# Side-chain swaps in a nanobody against a Mycobacteriales thioesterase

The target is a thioesterase from Mycobacteriales: MSESSPETPSTTDDGLPDGGFAFDAHVVVRWSDMDAFGHINHARMVTLMEEARIQWLLSAGEEYAPLIKSAMIVHVDIRYQSQLRHDDSPLHVGMWIVGNRSVDFTIGYEIRSAQAAPDSKPACVARTQMAVVDIEAHTLRRLTDHEKVLLRQWSRTR

The starting nanobody, numbered sequentially along its chain: EVQLVESGGGLVKPGGSLRLSCAASGFTFSDFWMAWFRQAPGKEREFVSAISSDGGTYYADSVKGRFTISRDNAKNSLYLQMNSLRAEDTAVYYCAAIRFNSAGHLEDYWGQGTLVTVSS

The predicted pose of the binder on its target:
Amino acid sequence: MSESSPETPSTTDDGLPDGGFAFDAHVVVRWSDMDAFGHINHARMVTLMEEARIQWLLSAGEEYAPLIKSAMIVHVDIRYQSQLRHDDSPLHVGMWIVGNRSVDFTIGYEIRSAQAAPDSKPACVARTQMAVVDIEAHTLRRLTDHEKVLLRQWSRTR
Amino acid sequence: EVQLVESGGGLVKPGGSLRLSCAASGFTFSDFWMAWFRQAPGKEREFVSAISSDGGTYYADSVKGRFTISRDNAKNSLYLQMNSLRAEDTAVYYCAAIRFNSAGHLEDYWGQGTLVTVSS
């Protein structure tokens, strides 16, 4: 009945299904991000990761906004595995929620050149620990049950 | 006082063009990502386009190739050129300014919106 040749694999060319990431950001690199050797400055990588989180926020439905607005970075861990340059732009930043505790959650990142295969060894692997805060009180607060459900929806698939 | 004021909305026929503007005051415009969102009646607000503090541009798939975002930091102004308009582009369009502050919190400001109606 159904001919199999019209059912091409549904893999997107941005690598979404292959990497299993909850969100795939494409971050433009500027010349101001380069160091004197023509590589992306290691400290500027943190700023590029922030841009990826903004893209994620911009794409998120309104039900996620209170959680994202309540988050504050308390720890950043980056492993640099290979160098990236301006012509690797836009960088593919695959993101997901690694997990949560009662007052925090952790975002995972894999960062690749625009030219890299989606399942190749990433140029950078990173984590950010996000504390959940009451903005007005400047204190930690607990994740709600609904927020924990939202975080699980952004888990990485295998 | 932070203000974002959108203008340029109106009624236009399918295939037409409009240019939206957003005038900003009360904050350091060049430090912020600027964005356009839209909300059609009965729907959630959705992302349209953004321009980073360093000038990188981003578009929702539904508007790529038809809409162009730009900013003028000297005038504290954000723009959206909308071409090849379709009925599904009908919505209230909102200007937003977004950054992470020094404490790592998201800081955002929103305008009141401007109505765009695309109809025969």

All structures and binding effects described here are computed predictions, not measurements.

## CDR2 and the CDR3 contacts with the target's helices

According to the structural model, the first mutant, S52D and L106I or, in the notation used here, S52->D + L106->I, decreases binding relative to the start. The binder's S52, in CDR2, grazes target R30, while L106, in CDR3, rests against target L57 and K69. The mutant cannot be placed reliably, so it offers no contacts to compare, and the start remains the running best.

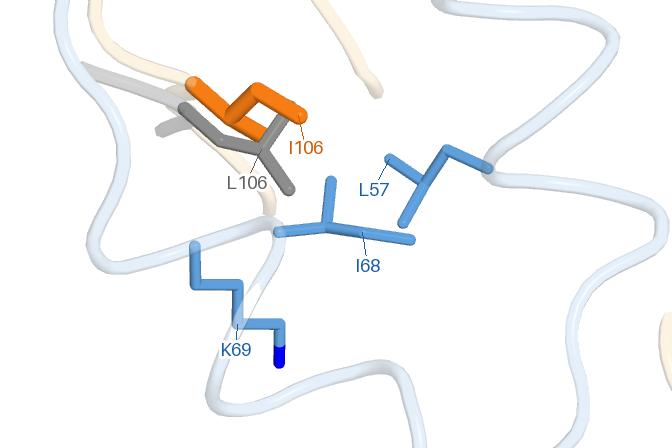
The L106->I swap beside target L57, I68 and K69, with the old side chain gray, the new one orange and target residues blue. In every panel, a dashed line is a polar contact in that particular model; a bond that most other predictions lack is treated as absent in the text.

Here S52->N + L106->I raises predicted binding and becomes the running best. N52 brushes target E51, I106 lies against target L57 and I68, and binder H105 gains a hydrogen bond to the backbone of target A71. Only position 52 separates this mutant from the previous one. Neutral asparagine plausibly suits the neighborhood of the acidic E51 better than negatively charged aspartate does.

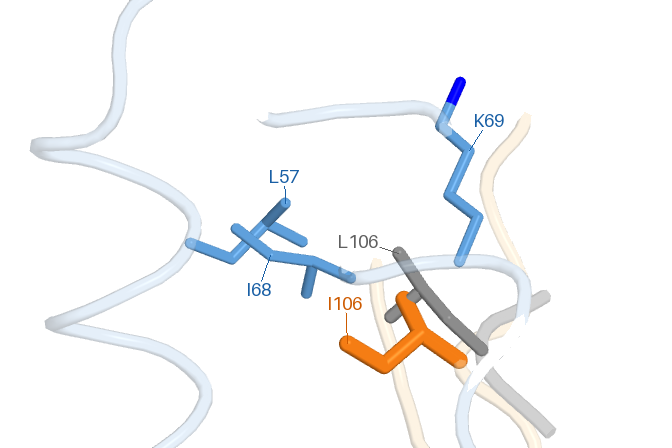
The L106->I swap with target L57, I68 and K69.

The predicted affinity conferred by F100->Y exceeds that of the running best, and the swap is carried forward. This CDR3 ring keeps its contacts with target E50 and I54, and now also meets target R53 and hydrogen-bonds to it. Tyrosine adds only a hydroxyl, so the likely benefit is a polar bond gained without sacrificing the ring's fit.

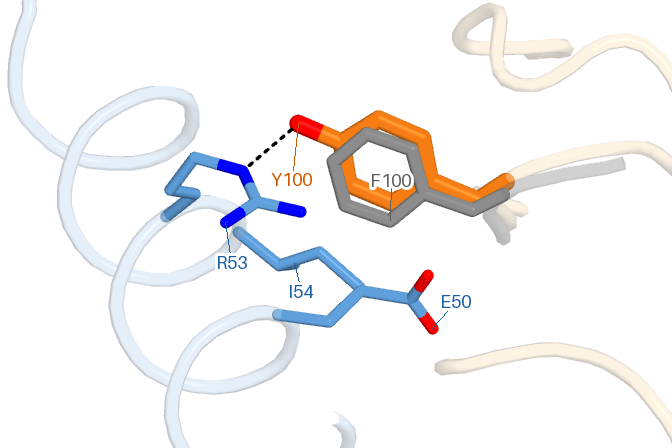
The F100->Y swap with target E50, R53 and I54.

Modelled binding after Y100->N + G104->N is far worse than that of the running best. N100 hydrogen-bonds to target E50 but loses R53 and I54. Further along CDR3, G104 only skims target A71 and M72, whereas N104 reaches target I73, and binder H105 picks up target I135. These additions apparently cannot replace the ring, although either swap could contribute to the loss.

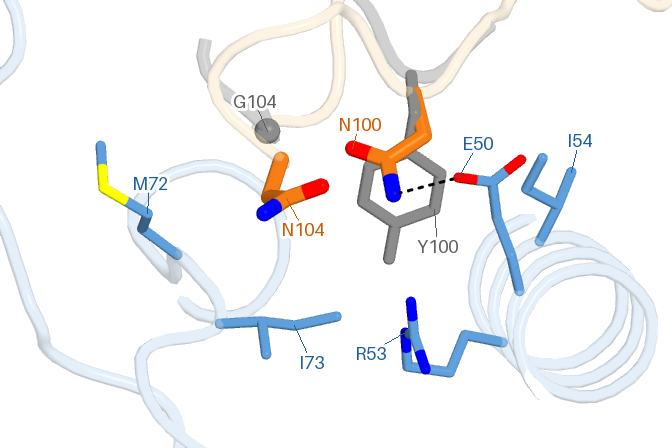
The Y100->N + G104->N swaps with target E50, R53, I54, M72 and I73.

For A35->G + Y100->W, the computed verdict is detrimental. Glycine removes a faint CDR1 contact with target L58. W100 still meets target E50 and R53 and extends to I73 and M130, while binder G104 gains a backbone hydrogen bond with target I73. Losing the I54 contact and the hydrogen bond to R53 may outweigh that extra reach, but the two swaps are not tested separately.

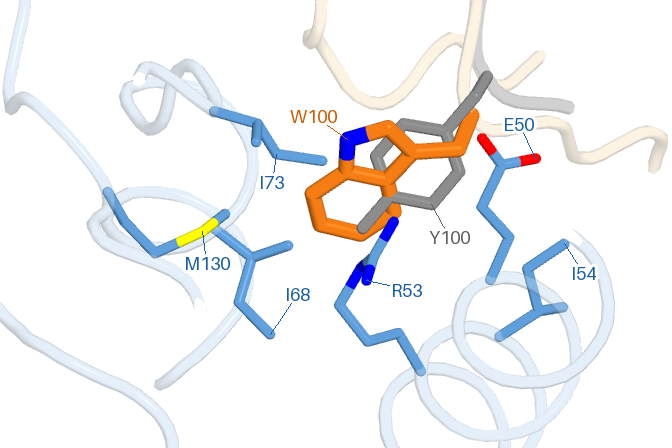
The Y100->W swap with target E50, R53, I54, I73 and M130.

## The surface around target Q55 and L58

According to the structural model, Y58->S + Y100->R sharply decreases binding. In the running best, the CDR2 residue Y58 leans on target Q55 and hydrogen-bonds to the backbone of target V28. The mutant has no dependable placement. Serine is probably too short to do the same job, and arginine at 100 would bring a positive charge close to target R53.

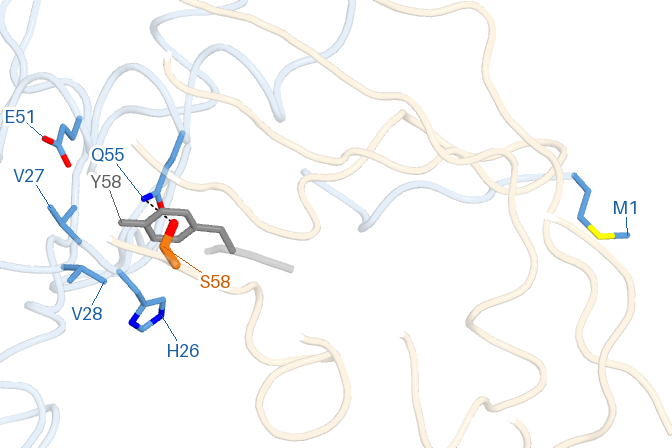
The Y58->S swap with target H26, V28, E51 and Q55.

Here W33->L + Y100->Q greatly lowers predicted binding. W33, in CDR1, spans target E51, I54, Q55 and L58, and Y100 covers the adjoining E50, R53 and I54. Removing both aromatic side chains presumably strips away much of the hold on this helix, though the modelled complex is too uncertain to show what remains.

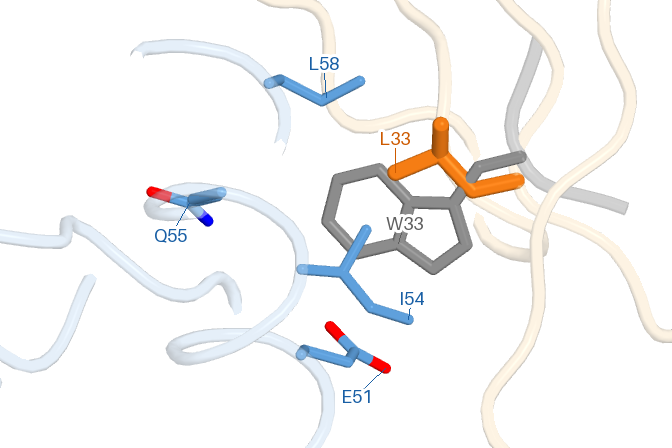
The W33->L swap with target E51, I54, Q55 and L58.

The expected affinity with W33->L alone trails that of the running best. Leucine keeps the hydrophobic contacts with target I54 and L58 but loses E51 and Q55, suggesting that tryptophan's breadth matters. Binder D54 also no longer sits near the like charge of target E51, which does not rescue the mutant. The milder drop implies that Y100->Q adds its own damage in the previous pair.

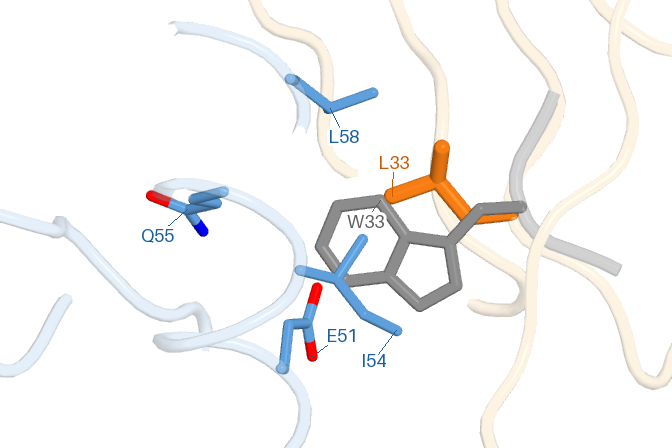
The lone W33->L swap with target E51, I54, Q55 and L58.

Predicted binding after Y58->F + I98->R is far worse than that of the running best. Phenylalanine lacks the hydroxyl that can bond to the backbone of target V28, and arginine puts a charge where the CDR3 residue I98 touches target L58. Burying that charge against a leucine could be costly, but with no trustworthy pose the blame stays unassigned.

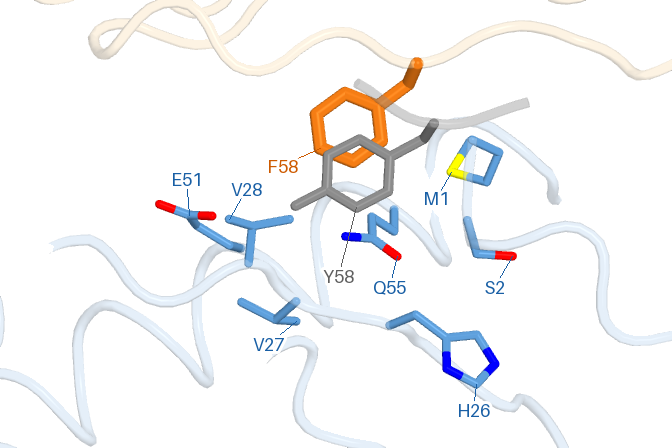
The Y58->F swap with target H26, V28, E51 and Q55.

## CDR3 at target L57, K69 and M72, with CDR2 alongside

For A50->W + I106->D, the computed verdict is strongly detrimental. The small A50, in CDR2, just reaches target L58, and I106 nestles against target L57 and K69. The model finds no convincing arrangement for the mutant. Tryptophan may be too bulky at 50, and aspartate is likely a poor partner for L57 even with a lysine nearby.

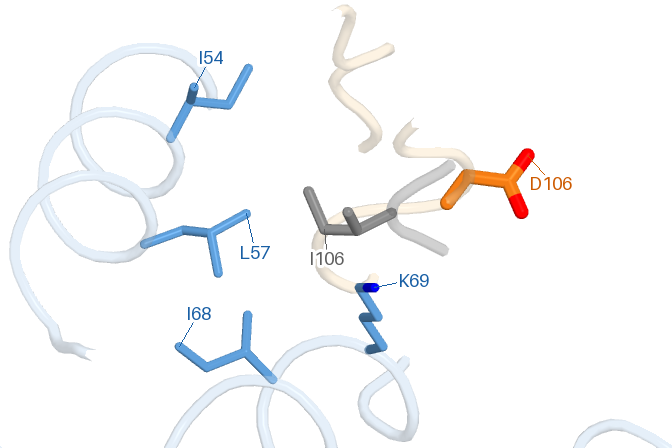
The I106->D swap, laid onto the earlier design's pose, with target I54, L57, I68 and K69.

According to the structural model, D54->G + I106->L leaves binding essentially unaffected, so the running best stands. In CDR2, D54 forms a salt bridge with target R30 but also lies near the negative target E51. Glycine removes both the attraction and the repulsion, which may roughly cancel. Leucine at 106 meets target L57 and K69 just as isoleucine does.

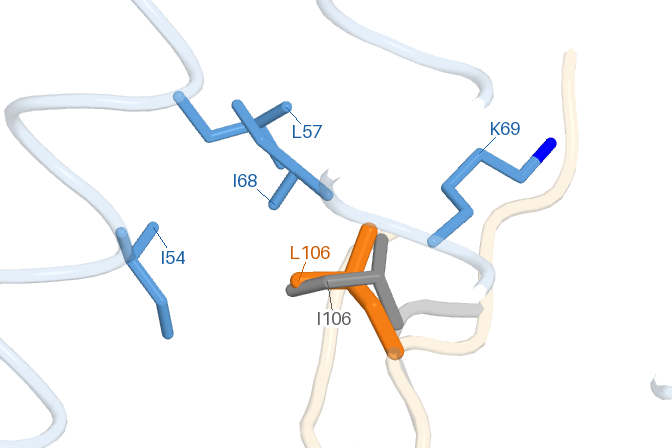
The I106->L swap with target I54, L57, I68 and K69.

Here D54->G + H105->Q raises predicted binding, and both swaps join the running best. G54 makes no lasting contact with the target, and Q105, in CDR3, sits against target M72 as histidine did. Relief of the repulsion from target E51 may help, but the contacts do not clearly explain the gain, and neither swap is tested alone.

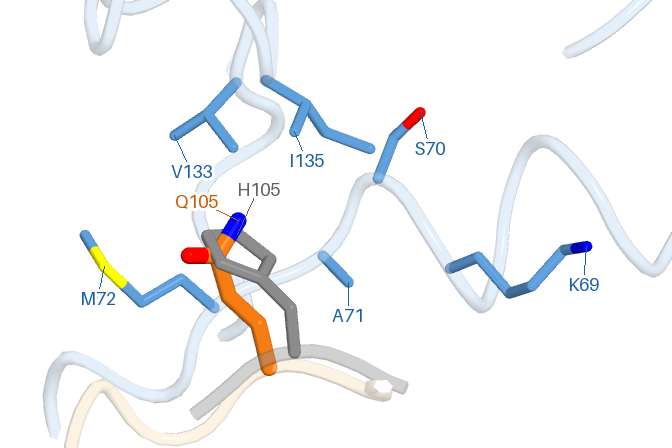
The H105->Q swap with target A71, M72, V133 and I135.

The predicted affinity conferred by Y59->F roughly equals that of the running best, and the swap is not kept. Neither ring at this CDR2 position holds a consistent contact with the target, which fits the result. Elsewhere, binder S53 gains a hydrogen bond to target R30 and binder Y100 reaches target I73, with no net benefit.

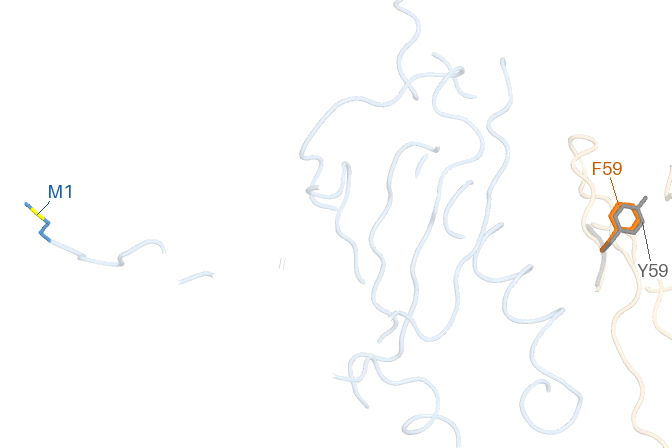
The Y59->F swap with target M1.

Modelled binding after I106->R is far worse than that of the running best. Isoleucine offers a compact hydrophobic surface to target L57 and K69, whereas arginine would set a long, positive side chain beside a leucine and a positive lysine. That explanation is an inference, since the mutant cannot be positioned with confidence, but the loss belongs to this one swap.

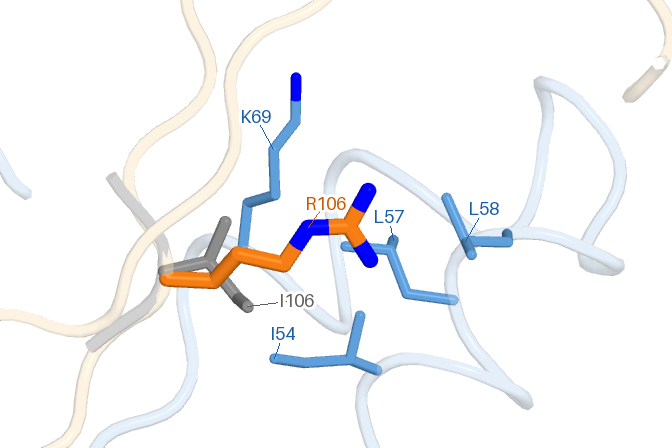
The I106->R swap, laid onto the earlier design's pose, with target I54, L57, L58 and K69.

## The three loops along target Q55 and L57

For Y58->L, the computed verdict is inconsequential, and tyrosine stays. Leucine still touches target Q55 but cannot make tyrosine's hydrogen bond to it, while binder W33 gains one to target E51. Neither the ring nor the hydroxyl at 58 seems essential, perhaps because the contact with Q55 survives or the new bond compensates.

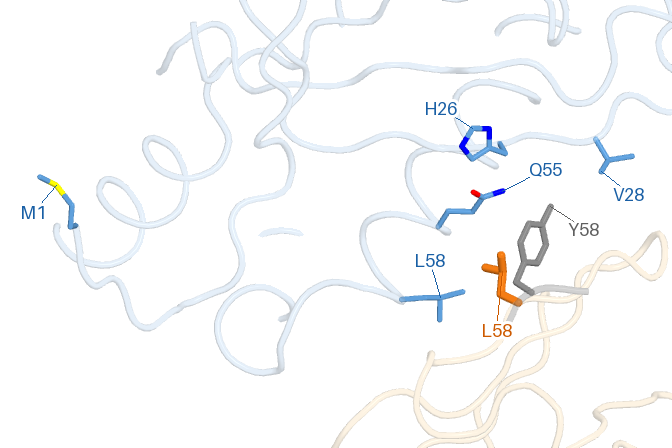
The Y58->L swap with target H26, V28, Q55 and L58.

According to the structural model, W33->Y + Y59->F decreases binding. Y33 retains target E51, I54 and L58 but trades close packing against Q55 for a hydrogen bond, and F59 again has no stable contact. Binder N52 settles against target E51, while the framework residue R45 loses its contact and salt bridge with target E62. Because Y59->F is neutral alone, replacing the tryptophan is the probable cause.

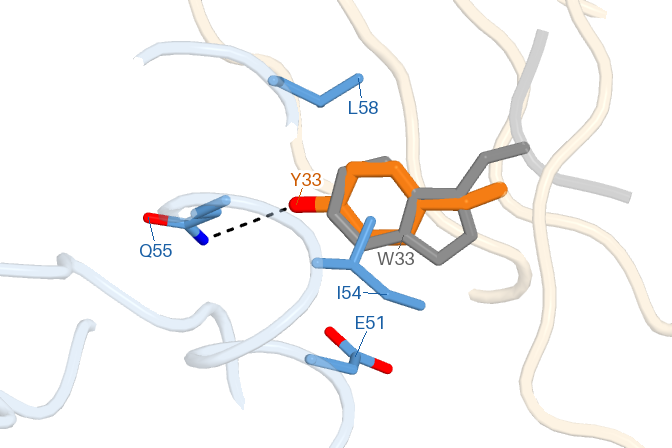
The W33->Y swap with target E51, I54, Q55 and L58.

Here Q105->R + I106->L lowers predicted binding. R105 keeps the contact with target M72, while L106 holds target L57 but loses K69. Leucine does reach K69 in earlier designs, so the added positive charge may be unsettling the loop near that lysine, although the pair does not isolate either swap.

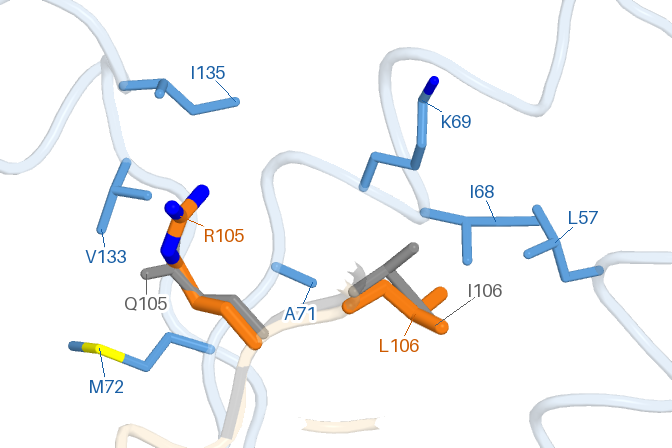
The Q105->R + I106->L swaps with target L57, I68, K69, M72 and I135.

## The whole interface

The best design overall carries S52->N + D54->G + F100->Y + H105->Q + L106->I. It is predicted to bind far better than the start, and its interface is modelled with confidence.

Its sequence is: EVQLVESGGGLVKPGGSLRLSCAASGFTFSDFWMAWFRQAPGKEREFVSAINSGGGTYYADSVKGRFTISRDNAKNSLYLQMNSLRAEDTAVYYCAAIRYNSAGQIEDYWGQGTLVTVSS

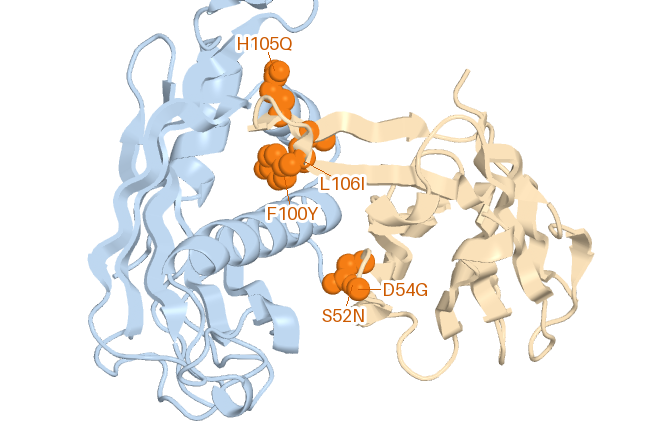
The final complex, with the target pale blue, the binder pale orange and the side chains that differ from the start shown as orange spheres.

The predictions favor a binder that covers the target helix from E50 to L58 with aromatic side chains. Tryptophan at binder position 33 spans this surface and fares better than leucine or tyrosine. At 100, tyrosine is preferred, combining contact with target I54 and a hydrogen bond to target R53. The framework residues F37 and F47 add cover for target L58, and salt bridges link binder R45 to target E62 and binder D108 to target K69, though none of these four binder positions is varied.

Around that core, the predictions favor a branched hydrophobic residue such as isoleucine at binder position 106, and either tyrosine or leucine at 58. Asparagine is preferred to aspartate at 52, and G54 and Q105 are favored as a pair. They argue against shrinking the rings at 33 and 100 and against a charge at 106. With less certainty, since these swaps come only in pairs, they also disfavor bulk at 50 and arginine at 98, 100 or 105.